Researcher: An arginine near the N terminus of the target, a rhodanese-like domain-containing protein from Acidithiobacillus sp., faces an acidic patch on a 71-residue helical minibinder.

The target is: MSRQCPRIKLTDLRNFITYHHPENRHARQESGRFKCHRYEDFVARDKTSLDIFGRRAYRKAGICTVYTQMPFDPPGIHTDLQDEVNTMNTEAILQKAQERAKAAGKRHAGDLTPEEAHAVLREHPKAILVDVRSQPELDFSGFVEGCCHVPWQLYPGMTPNADFDAELRKKAQPDDLLLLLCRTGGRSLAAAEHLADLGYGHCYNILGGLEGKPDTHGQRGKVEGWKASGLPWRHK

The starting binder is: MTKSQMQRFLAEALYAMVEYTPNDDPILQEMRRLAREFNRTDDPAEADRLFEEFLKAFEALQDKREREAAQ

A model of the two together, with the target as the first chain:
Amino acid sequence: MSRQCPRIKLTDLRNFITYHHPENRHARQESGRFKCHRYEDFVARDKTSLDIFGRRAYRKAGICTVYTQMPFDPPGIHTDLQDEVNTMNTEAILQKAQERAKAAGKRHAGDLTPEEAHAVLREHPKAILVDVRSQPELDFSGFVEGCCHVPWQLYPGMTPNADFDAELRKKAQPDDLLLLLCRTGGRSLAAAEHLADLGYGHCYNILGGLEGKPDTHGQRGKVEGWKASGLPWRHK
Amino acid sequence: MTKSQMQRFLAEALYAMVEYTPNDDPILQEMRRLAREFNRTDDPAEADRLFEEFLKAFEALQDKREREAAQ
């Protein structure tokens, strides 16, 4: 008989939304936790940091000189000449992503390629990259620095994380722009649709995930995904 | 309320109801449908209408739960 849910008065909920900081608690697992893993927090780090390819991290007011006069992400002349996707504003990128998910009948906000997701993270300071892989995958297969980690499934056994919703609510609000990443895009799609069912309005899946499918030699990170796209990542 | 505040309201209401409501409850499913459509529209008048429909469904679900608890 402990399954009673007290009635929630509309005025009480409206007052909570109006007068309380988004970090205030309504549930036991709510916290003053904030979006500390935003991409803006990552790019605001010390300019002496290097990316995973040994190039100087830059977005700090354009201070880095020699190589950072070029756009950070596109290497070489080929990417400069074909940077039309990289020069699209964030709104156009998100609209294209929305059209993909809608055309495929998916319930979440949109599907992004890894390059599009990186562009959004660079240009939208409040976007949050959420890695939904298990902890060992971050520990041993690398990760995108600055990510927010909330596992969708738990090792061992890859069983569902019963605390996923409560953990995510400590790190994000339903109106936040969330870009979800897993190994291949499958778990992150499931998480994005689940969150949409809970009223999260801006969940985007990253197609191909961090590593994607293996190549003809059985190696991941070569044919699709964040790594194959040449985007920054590192090991712990 | 702004659209952002209404979206947070929808999510808080859904979060509160999901723990205590069977996943296939038709009122809960209607709340999810309304929230999804609310999040997809850029038309302020449609958003307001969907929000009001969501409020009615939320109150109906709470009424249902109170009746079931009284039995």

Modeller: Every structure and binding effect here is a computer prediction, with nothing measured.

Researcher: Binder R8 touches target I17, P22 and D175, A11 touches target P174 and G199, and E59 pairs with that arginine, target R7. Verdict on R8W, A11M and E59D together?

Modeller: Predicted to be detrimental. No reliable pose emerges, so the contacts cannot say why.

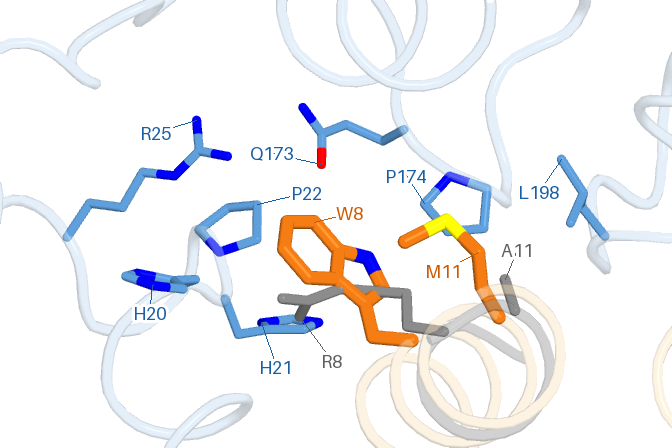
R8W and A11M near target P22 and P174, with old side chains gray, new ones orange and target residues blue. These views use one predicted model apiece and draw its polar contacts as dashes; the discussion ignores those that don't recur across predictions.

Researcher: Should I prioritize Y15D, F58R and E66L? Y15 rests on target R169, F58 on target I8 and L10, and E66 pairs with target R7.

Modeller: No, predicted binding falls sharply, and the placement is uncertain. Swapping aromatic packing for charges while removing a salt bridge is probably costly.

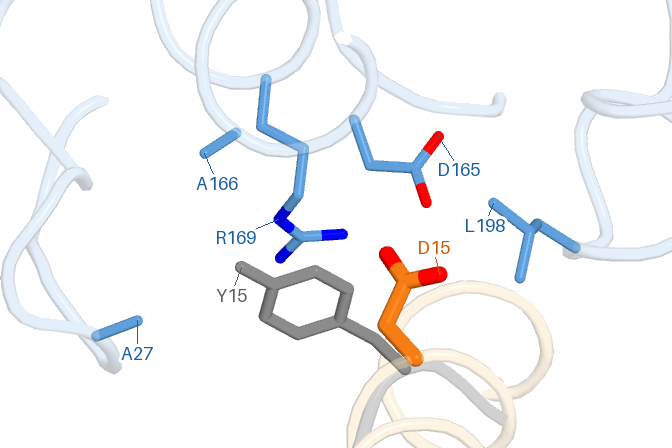
Y15D overlaid near target D165, R169 and L198.

Researcher: L14 lies against target L198. Which way would L14F with E59D, beside target R7, move binding?

Modeller: Steeply downward in the prediction. Without a dependable pose, the cost of these conservative substitutions goes unexplained.

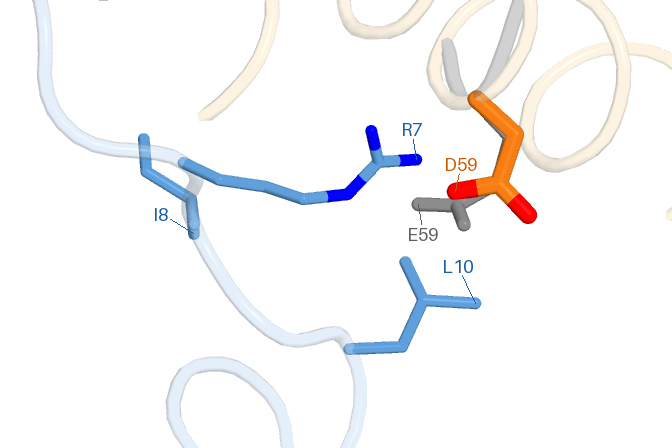
E59D overlaid near target R7, I8 and L10.

Researcher: Is binding better with Q5N, F58K and Q62M? Q5 touches target I17, F58 covers target I8 and L10, and Q62 hydrogen-bonds to the backbone of target I8.

Modeller: No, it is predicted to be worse, with no settled pose. Methionine cannot replace glutamine's hydrogen bond, and lysine probably suits the hydrophobic patch poorly.

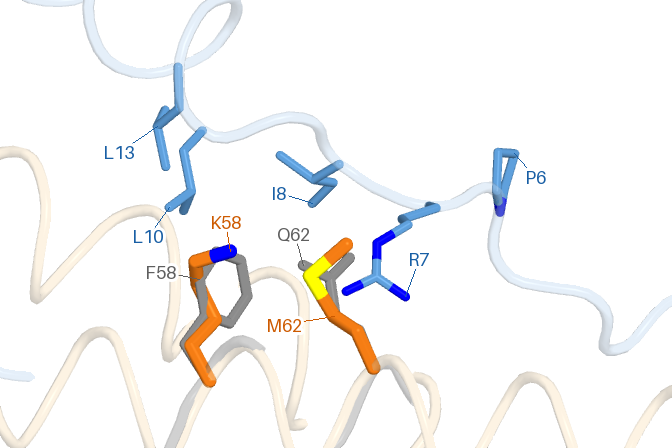
Q62M and F58K overlaid near target R7, I8 and L10.

Researcher: S4 hydrogen-bonds to target D175, and Y20 lies on target R3 and C5. Verdict on S4K with Y20H?

Modeller: About neutral in the prediction, so the starting design stays. Lysine still touches target D175, though near the like charge of target K126, and histidine keeps target C5. Binder R8 gains a salt bridge to target D175, so gains and losses may cancel.

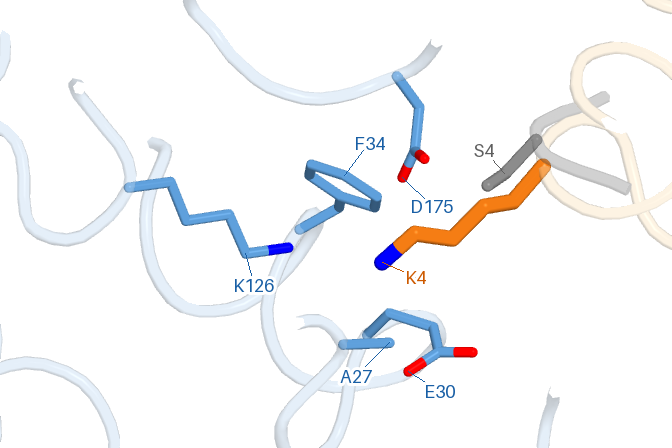
S4K near target K126 and D175.

Researcher: Should I prioritize R40A with D63H? R40 hydrogen-bonds to the backbone of target K106, and D63 pairs with target R7.

Modeller: No, expected binding drops greatly, and no trustworthy complex forms. Losing polar anchors on separate helices is a plausible cause.

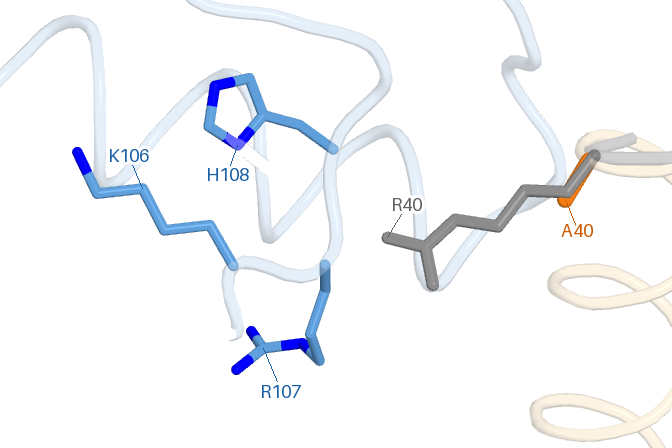
R40A overlaid near target K106 and R107.

Researcher: Where would S4T with Q5R move binding, given that S4 bonds to target D175 and Q5 touches target I17?

Modeller: Downward, by prediction. The pose is unresolved, though the new arginine might sit unfavorably near target R14.

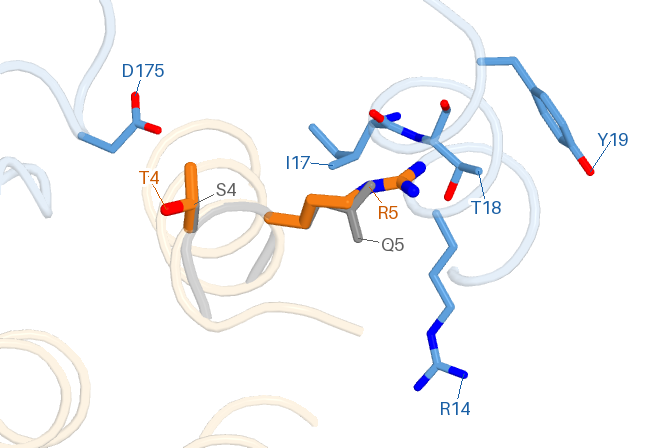
Q5R and S4T overlaid near target R14, I17 and D175.

Researcher: Does the binder do better with Q5L, L14A and E59F? The old residues meet target I17, L198 and R7, respectively.

Modeller: No, it is modelled as far worse, with no clear placement. Alanine probably gives up packing, and phenylalanine cannot form a salt bridge.

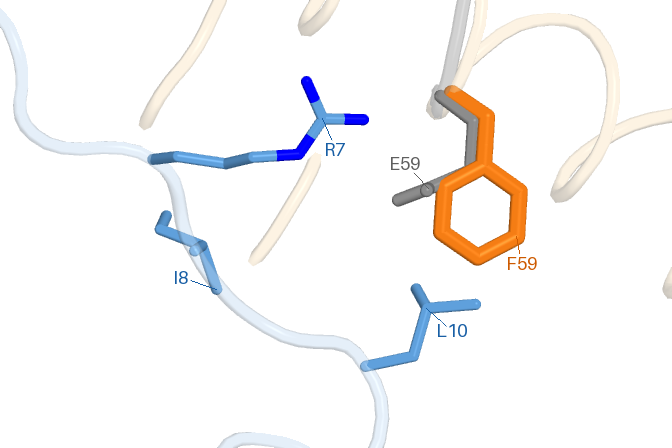
E59F overlaid near target R7, I8 and L10.

Researcher: Verdict on R8W, L14F and A35S? R8 touches target I17, P22 and D175, L14 meets target L198, and A35 grazes target G199.

Modeller: Strongly beneficial in the prediction, making this the best design so far. Tryptophan lies against target I17, H21, P22, Q173 and P174 and hydrogen-bonds to target D175. Phenylalanine covers target L198 and G199, while serine stays peripheral. The rings plausibly fill the surface better, but each also appears in a losing variant, so the combination seems to matter.

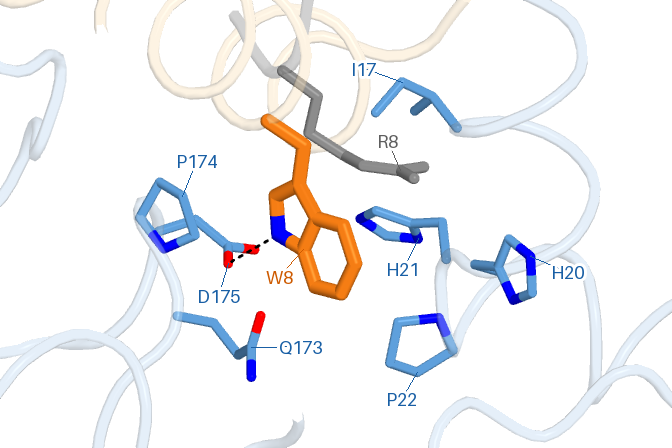
R8W among target I17, H21, P22, P174 and D175.

Researcher: On that design, should I prioritize S4E with F9I? S4 now bonds to target H21 and D175, and F9 rests on target L13, R14 and I17.

Modeller: No, computed binding falls a long way, leaving the pose uncertain. Glutamate may repel target D175, and isoleucine may cover less surface than the ring.

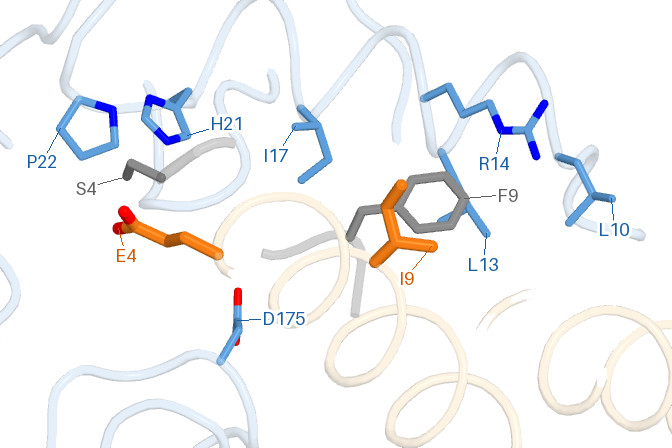
F9I and S4E near target L13, I17, H21 and D175.

Researcher: With those same contacts at stake, which way would S4V with F9E move binding?

Modeller: Far downward, as modelled, without a reliable pose. Valine lacks serine's hydroxyl, and glutamate probably puts a charge against hydrophobic side chains.

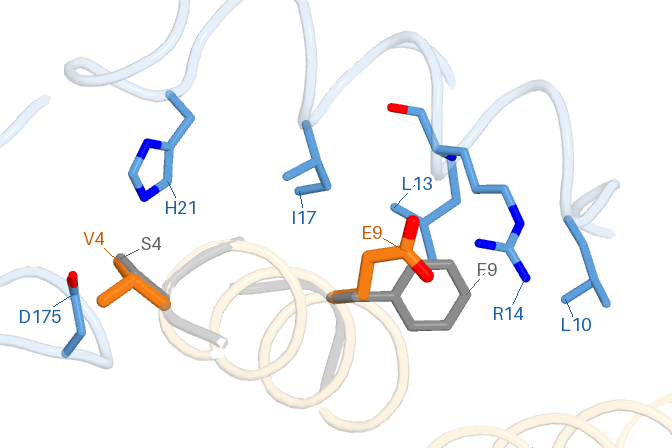
F9E and S4V overlaid near target L13, I17, H21 and D175.

Researcher: M17 brushes target C5, while E59 pairs with target R7 and touches target L10. Is binding better with M17I and E59D?

Modeller: Yes, it is predicted to be better, and both carry forward. Their own contacts stay the same and explain little. Elsewhere, binder E19 gains a salt bridge to target R3 and binder Y20 reaches target P6, suggesting a subtle adjustment of fit.

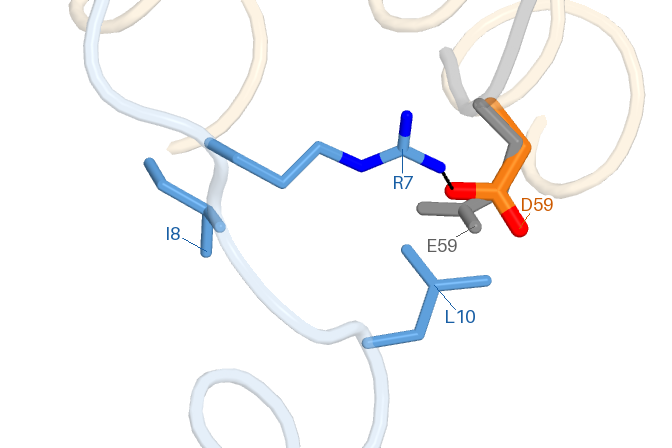
E59D near target R7, I8 and L10.

Researcher: Y15 touches target R169 and L198 and bonds to target Y200, while Y20 lies along target R3 through P6. Verdict on Y15Q with Y20D?

Modeller: Detrimental, by prediction. Glutamine hydrogen-bonds to target R169, but aspartate only skims target R3 and C5, and binder E19 loses its salt bridge. The missing aromatic surfaces probably outweigh the new bond.

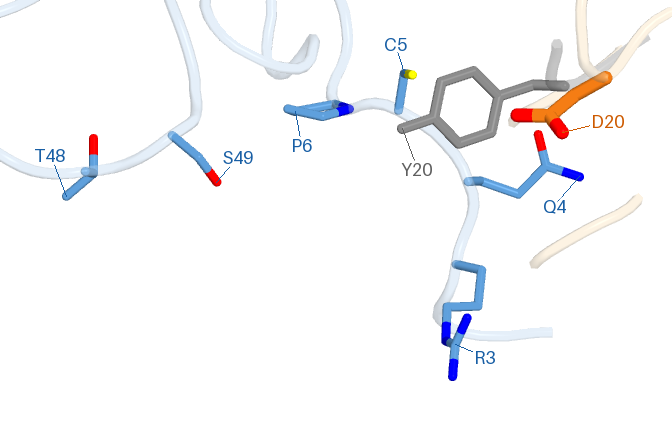
Y20D near target R3, C5 and P6.

Researcher: Should I prioritize A11M with L55A? A11 touches target P174, and L55 touches target L10.

Modeller: Yes, predicted binding rises, and this becomes the best design so far. Methionine keeps target P174 and reaches target Y200, while alanine makes little contact. Binder Y15 gains a bond to the backbone of target D165, and binder F51 meets target R14. Longer reach at 11, extra room at 55, or both may help.

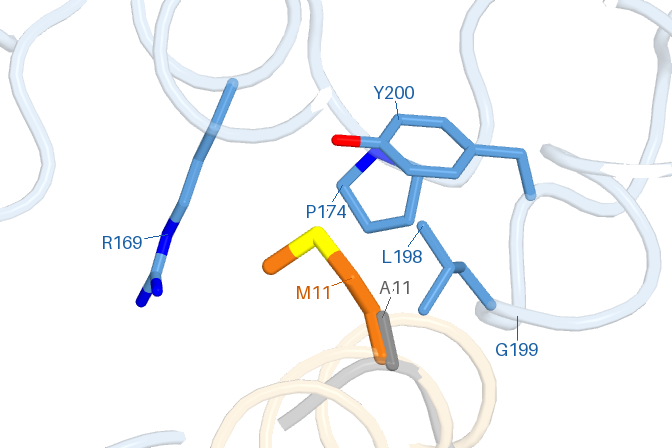
A11M near target P174 and Y200.

Researcher: Y15 now engages target D165, R169, L198 and Y200, and Y20 covers target C5 and P6. In what direction would Y15W with Y20R move binding?

Modeller: Sharply downward, as computed. The binder shifts, putting tryptophan on another patch around target H118 and W226, and arginine finds no stable partner. The larger ring may not fit the tyrosine's site.

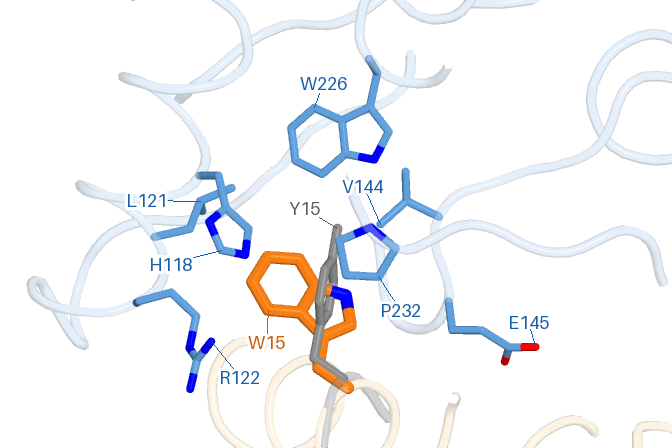
Y15W overlaid near target H118, L121 and W226.

Researcher: Is binding better with Q5T and E52L? Q5 touches target I17 and H21, and E52 forms a salt bridge with target R14.

Modeller: No, it is predicted to be much worse. Threonine keeps only target I17, and leucine has no lasting contact. Hydrogen bonds from binder T2 to target E23 and binder S4 to target H21 also disappear. Both the lost charge pair and a looser binder N terminus could contribute.

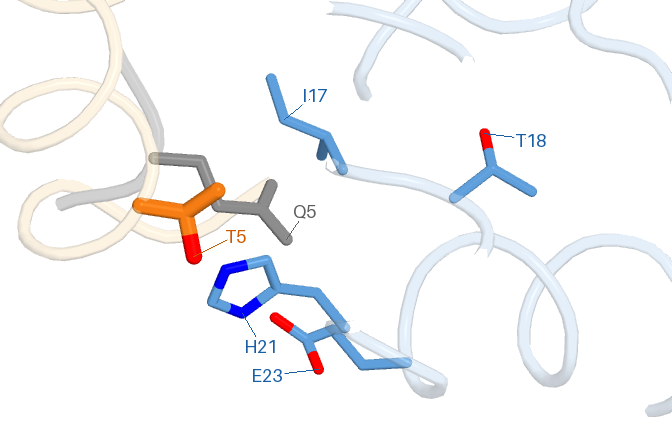
Q5T near target I17, H21 and E23.

Researcher: F51 leans on target R14, and D59 pairs with target R7 and touches target L10. Verdict on F51Y with D59P?

Modeller: Strongly detrimental in the prediction. Tyrosine hydrogen-bonds to target R14, but binder E52 loses its salt bridge there. Proline keeps target L10 but cannot pair with target R7, and it may distort the third helix.

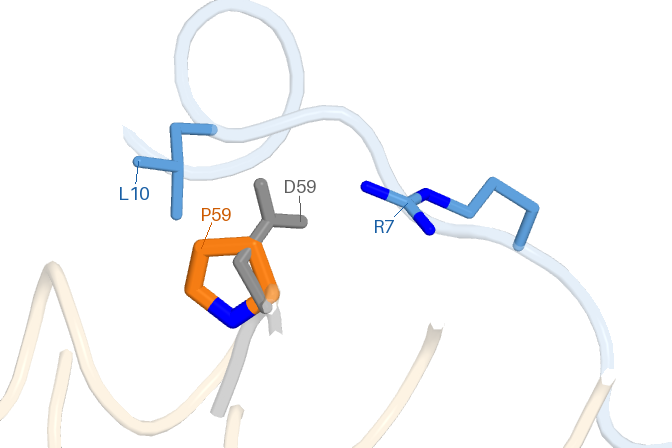
D59P near target R7 and L10.

Researcher: Which design is best overall?

Modeller: The one carrying R8W, A11M, L14F, M17I, A35S, L55A and E59D. It is predicted to bind far better than the start, with a confidently modelled interface.

Its sequence is: MTKSQMQWFLMEAFYAIVEYTPNDDPILQEMRRLSREFNRTDDPAEADRLFEEFAKAFDALQDKREREAAQ

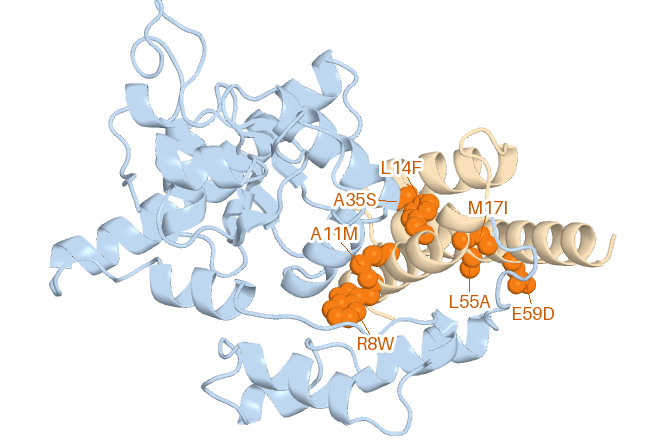
The whole final complex, with the target pale blue, the binder pale orange and side chains that differ from the start as orange spheres.

Researcher: What does this target want from a binder?

Modeller: The predictions favor large nonpolar and aromatic side chains along the binder's first helix: tryptophan at 8 against target P22 and P174, phenylalanine at 9 on target L13, methionine at 11 by target Y200, and phenylalanine at 14 on target L198. Tyrosine suits 15, where it both packs and hydrogen-bonds, and 20, over target C5 and P6.

On the third helix, they favor acids at 59, 63 and 66 around target R7 and at 52 by target R14, with phenylalanine at 58 on target L10. Binder S4, R40 and Q62 supply hydrogen bonds.

They disfavor variants that put charges in place of the interface aromatics, remove those acids or introduce proline into the third helix. Because substitutions come in groups, each preference is an inference, and context matters: R8W, A11M and E59D lower predicted binding together on the starting design, yet all belong to the best one.